The binder covers a surface of a pyridoxamine 5'-phosphate oxidase N-terminal domain-containing protein where strands, helices and loops meet. Two tryptophans and a tyrosine offer aromatic surface there, among charged side chains and backbone groups available for hydrogen bonding.

Target sequence: MTITDPPRTPEQRRREVLERLERETDVWVATADAEGAPCMVALWFVWDGEAVWVSTRATNPTGRNLREQGRARLALGDTRDVVLIDGAAEAFTAREVPDAAVEAFLAKTGWDPRAERAAYAFFRVRPRAVQAWHGVRELPQRHLMKEGKWLV

Starting design, a 92-residue minibinder: GLENLTVPEMLEVPDDTDPASFIAVLKRFVKLVEKRQKEQGPLPTADELAMLKKAQRYYREHADKMTKEQLAEFQAAMSILHGRLMGPLDEQ

Predicted complex (target, then binder):
């Protein structure tokens, strides 16, 4: 991407966001505890067509925040090609998680979180708002989703 | 050869390496990570994270060429590596 490229249409940005969610394996996960203390870590993720799934040890701060506060902001890893997702998080134990989500982790990453010795929790993060933009020309139309609904 | 590579040398293993050879590299990588963590603590090094990303790319590109046994071996190693290298990063 370069500063001289014309702005992408919102429809093109939605397609590219979905392509990145399919292709990429790492996402920054920002959470906070009840007092607002922030936590931000990179996790492996899968996209199931409707939600982002992440998995982390149940005792980690991110795992506790996701379970207790039920919300996160996700960021894909390129600050010059911005994708931000605000989402509602739902926690699943290894017993509760749908097999399809675990199969998606295994297919995308080669990692089976249920095979871990430490107890891993699974989190389905359903997007509520999505922003995507690269370069200042794209800021005016950066919002692609609000209130859980794609605007394009 | 492959049983003696250091982690920096593993980063130079060709992307088109056959699955059996790459799995041997990956299994040695598991052992080196375990040893380094026992001696120096849980946080991953930059080279270890780079090698994990290389293994992810290899898996994505070559999993369809692996036998069932090779796939199981690769996935087992990846699961160990994830727990050891990514888990400590989520401590904050």
């Amino acid at each position: 991407m370069t500063i001289t490229d014309p702005p992408r249409t919102p429809e093109q940005r939605r397609r590219e966001v979905l392509e990145r969610l399919e292709r990429e394996t790492d996402v920054w996960v920002a959470t906070a505890d009840a007092e607002g203390a922030p936590c931000m870590v990179a996790l492996w993720f899968v996209w199931d067509g409707e939600a982002v799934w992440v998995s982390t040890r149940a005792t980690n701060p991110t795992g506790r925040n996701l379970r207790e506060q039920g919300r996160a902001r996700l960021a894909l890893g390129d600050t010059r090609d911005v994708v931000l997702i605000d989402g509602a998080a739902e926690a699943f134990t290894a017993r509760e998680v749908p097999d399809a989500a675990v199969e998606a982790f295994l297919a995308k990453t080669g990692w089976d979180p249920r095979a871990e010795r430490a107890a891993y929790a699974f989190f389905r993060v359903r997007p509520r708002a999505v922003q995507a933009w690269h370069g200042v020309r794209e800021l005016p139309q950066r919002h692609l989703m609000k209130e859980g609904k794609w605007l394009v | 050869g492959l049983e003696n590579l250091t982690v920096p040398e593993m980063l130079e293993v060709p992307d088109d390496t056959d699955p059996a050879s790459f799995i041997a590299v990956l299994k040695r990588f598991v052992k080196l990570v375990e040893k380094r963590q026992k001696e120096q603590g849980p946080l991953p090094t930059a080279d270890e994270l780079a090698m994990l990303k290389k293994a992810q790319r290899y898996y994505r590109e070559h999993a369809d060429k692996m036998t069932k046994e090779q796939l199981a071996e690769f996935q087992a190693a990846m699961s160990i590596l994830h727990g050891r290298l990514m888990g400590p990063l989520d401590e904050q």

Helices 3 and 4 of the binder face this surface, with several side chains meeting target W44 and others following the target from L106 to D112. All structures and effects described here are predictions from a model, with no experimental test behind them. Each step edits the parent, meaning the best design so far.

## Step 1: M78H/E91K

Both edits fall in binder helix 4, where M78 rests against target W44 and E91 has no steady partner. Predicted affinity decreases sharply, and the binder can no longer be placed reliably. A polar ring may be a poor substitute for flexible methionine beside tryptophan, though the charge reversal could also contribute.

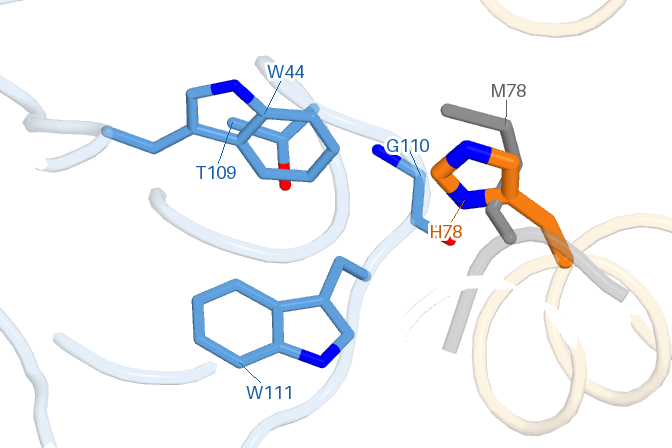
M78H with target W44, T109, G110 and W111, showing the old side chain in gray, the new one in orange and target residues in blue. Here and below, any dashes link polar atoms that lie close in one sampled model; the text goes by what most predictions agree on, which may be fewer bonds.

## Step 2: Q56N/H82E

Binder Q56, in helix 3, hydrogen-bonds to target T25 and touches W44, while H82, in helix 4, lies against target W44, W111 and Y120. The pair brings a large decrease in predicted affinity. No dependable binding geometry emerges. Asparagine may fall short of T25, or a carboxylate may suit the aromatic surroundings poorly.

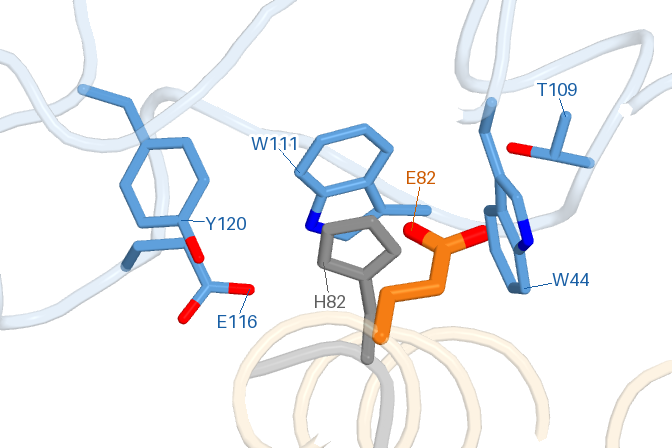
H82E, laid onto the parent's pose, with target W44, T109, W111, E116 and Y120.

## Step 3: G83D

G83 in binder helix 4 hydrogen-bonds through its backbone to target R57. With aspartate, predicted affinity is about the same, and the parent stays. D83 keeps that bond and adds a salt bridge to R57 and a hydrogen bond to target Y120. It also approaches target E116, whose like charge may cancel the gains.

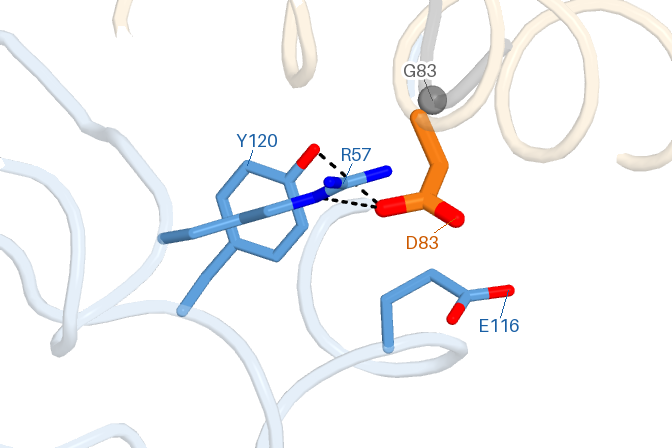
G83D with target R57, E116 and Y120.

## Step 4: A50E

Binder A50, in helix 3, makes no lasting contact with the target. Predicted affinity holds roughly level, and the edit is not kept. E50 finds no partner either. The salt bridge from binder K53 to target D26 disappears, which suggests it is dispensable.

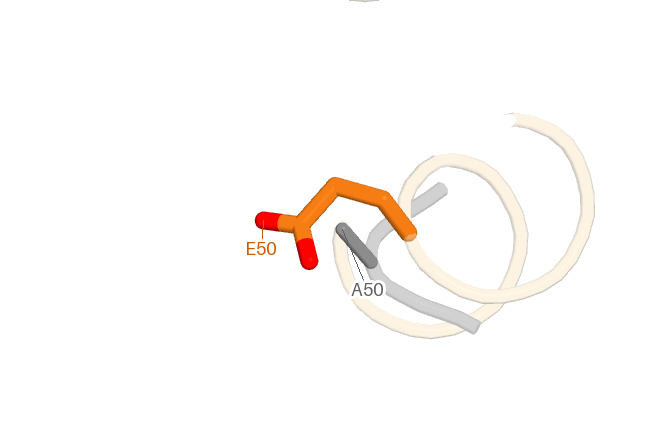
A50E, with no target residue near enough to draw.

## Step 5: D64K

This edit reverses a charge in a binder loop, where D64 has no steady target contact. Predicted affinity increases, and D64K joins the parent. K64 also lacks a partner, so direct contacts do not explain the gain. Longer-range electrostatics or an effect on the loop is possible.

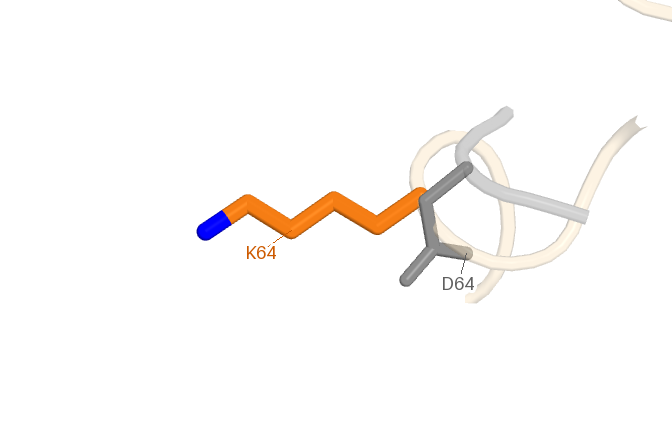
D64K, with no target residue within drawing distance.

## Step 6: Y59F

Y59 in binder helix 3 hydrogen-bonds to the backbone of target L106 and lies along K108, T109 and G110. Predicted affinity decreases steeply with phenylalanine, leaving the bound arrangement uncertain. Only the hydroxyl has been removed, so it probably helps fix the ring against the target backbone.

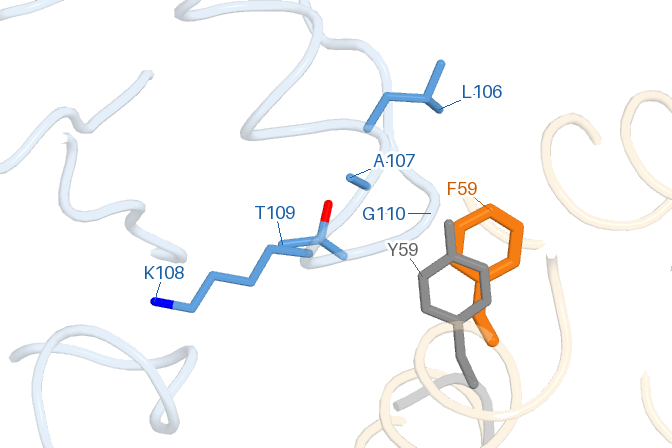
Y59F with target L106, A107, K108, T109 and G110.

## Step 7: M86T

Binder M86 reaches target W44 from helix 4. Threonine decreases predicted affinity. T86 still touches W44, and binder R60 gains a hydrogen bond to the backbone of target R23, so the contacts offer little explanation. The cost may lie in placing a beta-branched residue in a helix.

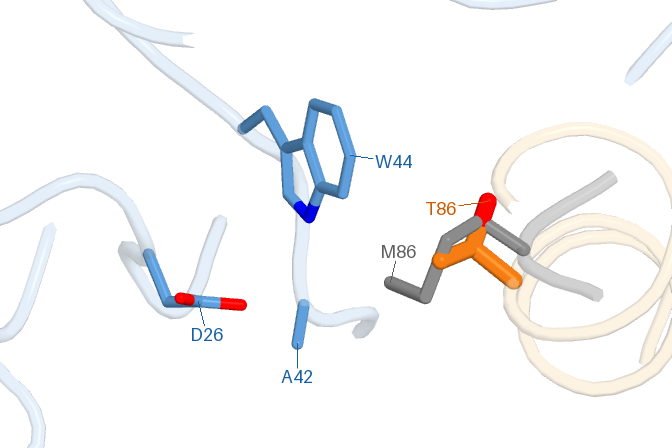
M86T with target D26, A42 and W44.

## Step 8: Q56W

Tryptophan replaces the binder glutamine that hydrogen-bonds to target T25 and leans on W44. The result is a decrease in predicted affinity. W56 touches target T25 and T109 and bonds to the K108 backbone, but gives up both original interactions. Binder Y59 also loses target K108, and binder M86 loses W44, suggesting that the bulky ring disturbs the surrounding fit.

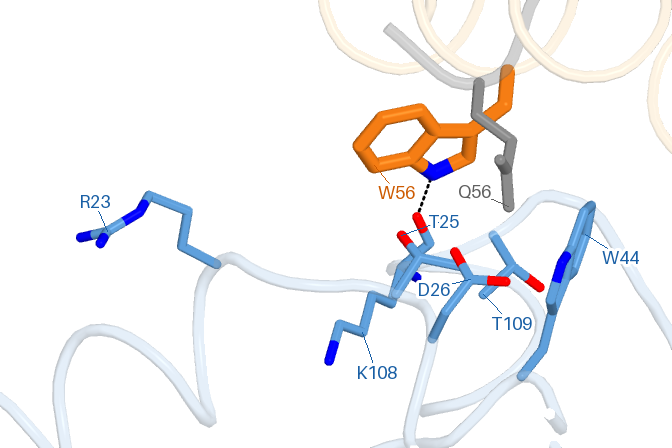
Q56W with target R23, T25, D26, W44, K108 and T109.

## Step 9: D90S/E91N

At the end of binder helix 4, D90 hydrogen-bonds to target T56 and N60, and in this parent E91 forms a salt bridge with target R57. Neutralizing both leaves predicted affinity essentially unchanged, and the parent stays. S90 bonds to N60 through its backbone, while N91 only grazes it. These acids appear replaceable, although contacts shift elsewhere too: binder Y59 loses its bond to target L106, and binder S79 gains one to target E116.

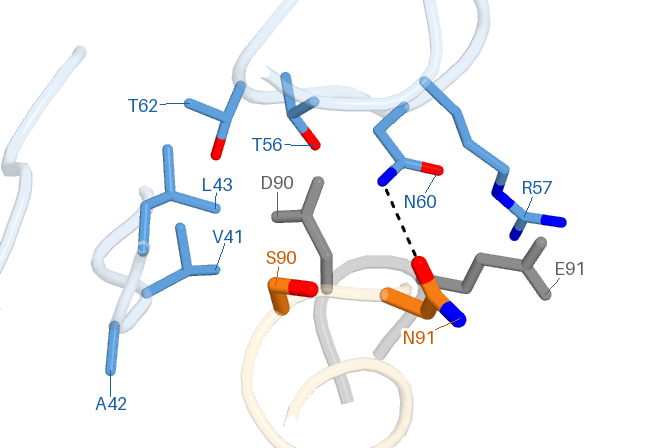
D90S/E91N with target V41, A42, L43, T56, R57, N60 and T62.

## Step 10: M78A/H82Y

In the parent, binder M78 contacts target W44 and G110, and binder H82 contacts W44 and W111. Predicted affinity decreases greatly, and no convincing complex is modelled. Alanine probably removes useful packing and tyrosine may crowd the tryptophans, but their effects cannot be separated.

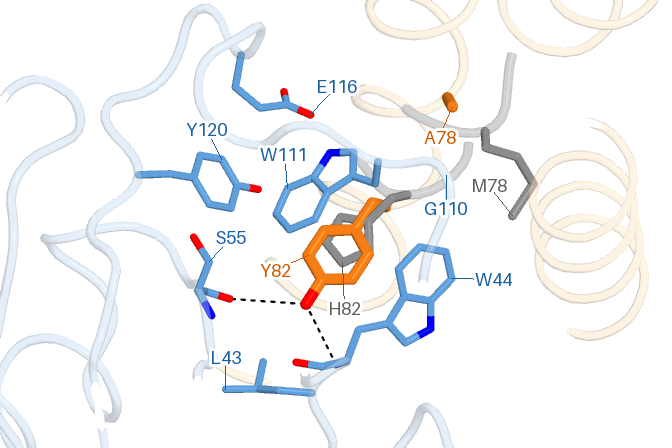
M78A/H82Y with target L43, W44, S55, G110, W111, E116 and Y120.

## Step 11: K53T/E91Y

Both binder residues form salt bridges, K53 in helix 3 with target D26 and E91 with target R57. A large decrease in predicted affinity follows, with the binder's position unresolved. Each bridge has been lost before without a net penalty, so the cause may be their joint loss, threonine in a helix, or tyrosine's bulk.

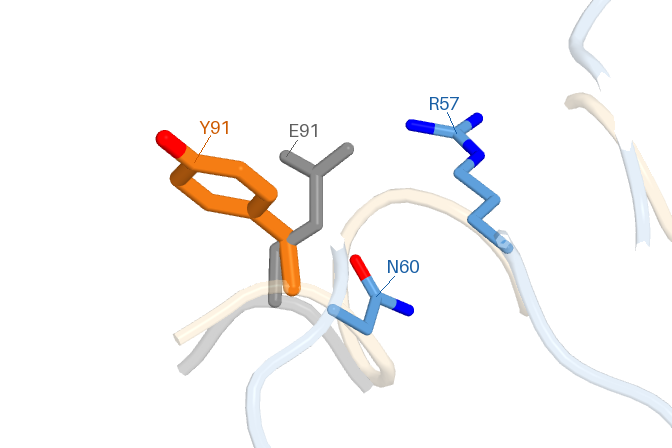
E91Y with target R57 and N60.

## Step 12: G87A/E91A

G87 in binder helix 4 only brushes target R57 and Y120, while E91 pairs with R57. Together the alanines increase predicted affinity, and both enter the parent. A87 keeps the same faint contacts, and A91 skims target N60 and P61. Elsewhere, binder Y59 gains contact with target A107, and binder H82 reaches target Y120 and hydrogen-bonds to E116. Alanine may steady the helix, though neither edit can be credited alone.

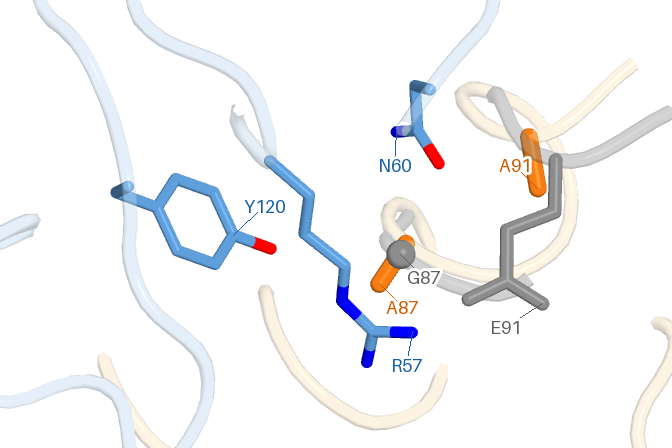
G87A/E91A with target R57, N60 and Y120.

## Step 13: L71K/A91E

In binder helix 4, L71 has no steady target contact, and A91 lightly touches target N60 and P61. Here predicted affinity decreases sharply. K71 finds no partner, E91 regains the bridge to target R57, and binder Y59 loses its contacts with target L106, K108 and T109. Since earlier parents carry E91, suspicion falls more on L71K, which may disrupt the binder's own packing, but it is not tested alone.

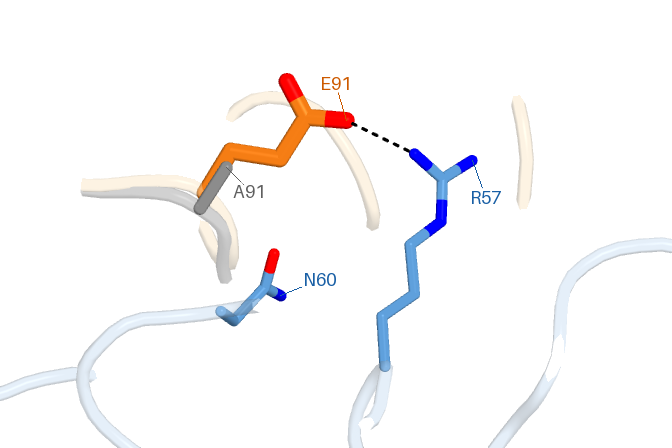
A91E with target R57 and N60.

## Step 14: H82R

Binder H82 now sits against target W44, W111 and Y120 and hydrogen-bonds to E116. Predicted affinity increases with arginine, which is carried forward. R82 keeps only the two tryptophan contacts, and binder M86 loses W44. A long side chain ending in a flat cation may suit the electron-rich rings, perhaps through cation–π attraction.

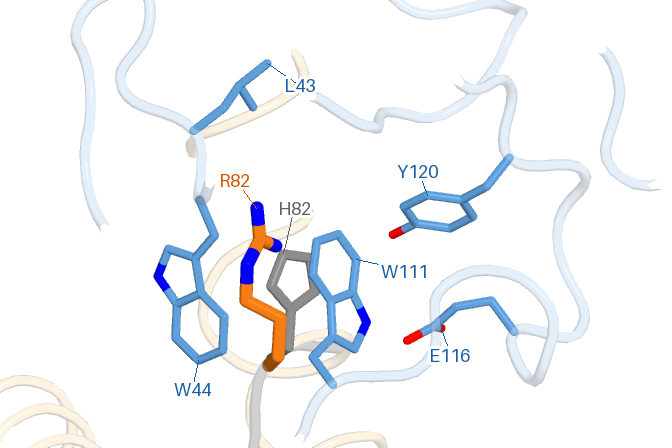
H82R with target L43, W44, W111, E116 and Y120.

## Step 15: R82V

Valine replaces the binder arginine lying against target W44 and W111. The decrease in predicted affinity is large, and the model settles on no reliable placement. Valine is probably too short to engage both rings, and it is also a weaker helix former.

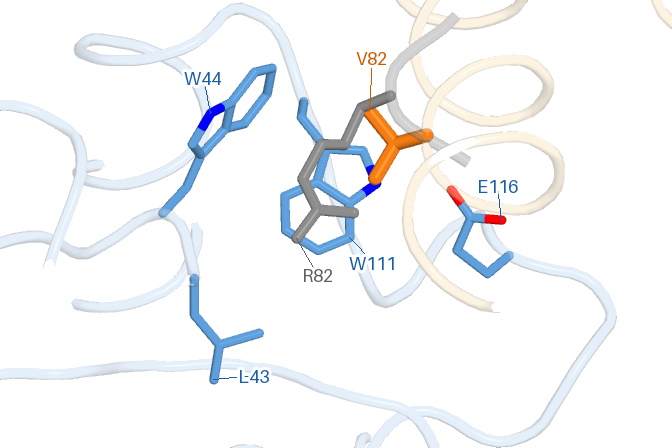
R82V with target L43, W44, W111 and E116.

## Step 16: Q56S

Binder Q56 still hydrogen-bonds to target T25 and contacts W44. Serine greatly decreases predicted affinity, and its contacts cannot be assigned with confidence. It can form hydrogen bonds, but likely lacks the length to serve both partners.

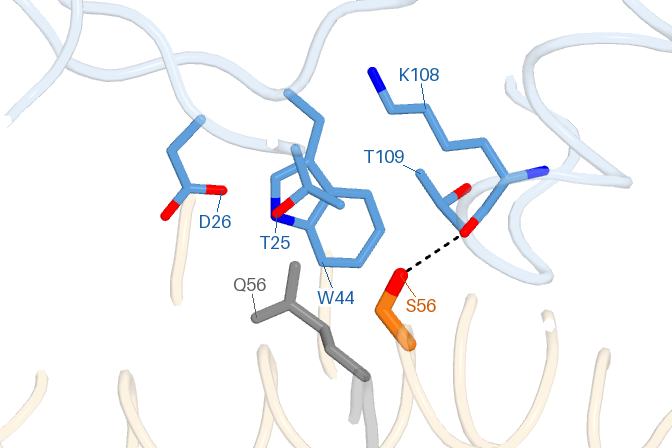
Q56S with target T25, D26, W44, K108 and T109.

## What the target wants

The best design is the parent from step 14, carrying D64K/H82R/G87A/E91A. Its predicted affinity is far above that of the starting design, and its interface is modelled with confidence.

Final sequence: GLENLTVPEMLEVPDDTDPASFIAVLKRFVKLVEKRQKEQGPLPTADELAMLKKAQRYYREHAKKMTKEQLAEFQAAMSILRGRLMAPLDAQ

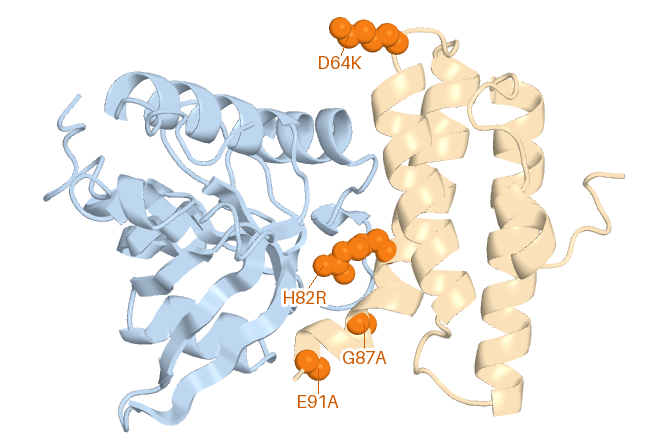
The final complex, with the target in pale blue, the binder in pale orange and side chains that differ from the start as orange spheres.

The predictions favor a binder that surrounds target W44 with L52, Q56, M78 and R82. Among the residues tried, binder position 56 does best with glutamine, which also reaches target T25, and position 82 with arginine, which also meets target W111. Position 59 favors tyrosine, whose hydroxyl can bond to the target backbone around L106 and A107. Binder Q75 against target L106 and G110, and binder S79 bonded to the target D112 backbone, extend the interface, but like L52 they remain unedited.

At the edges, the predictions favor lysine at binder position 64 and alanines together at 87 and 91, while salt bridges to target R57 show no clear benefit. They argue against shorter or much bulkier residues at 56, losing the hydroxyl at 59, valine at 82 and threonine at 86. Replacing binder M78 or putting a charge at 71 also looks risky, though that evidence comes only from paired edits.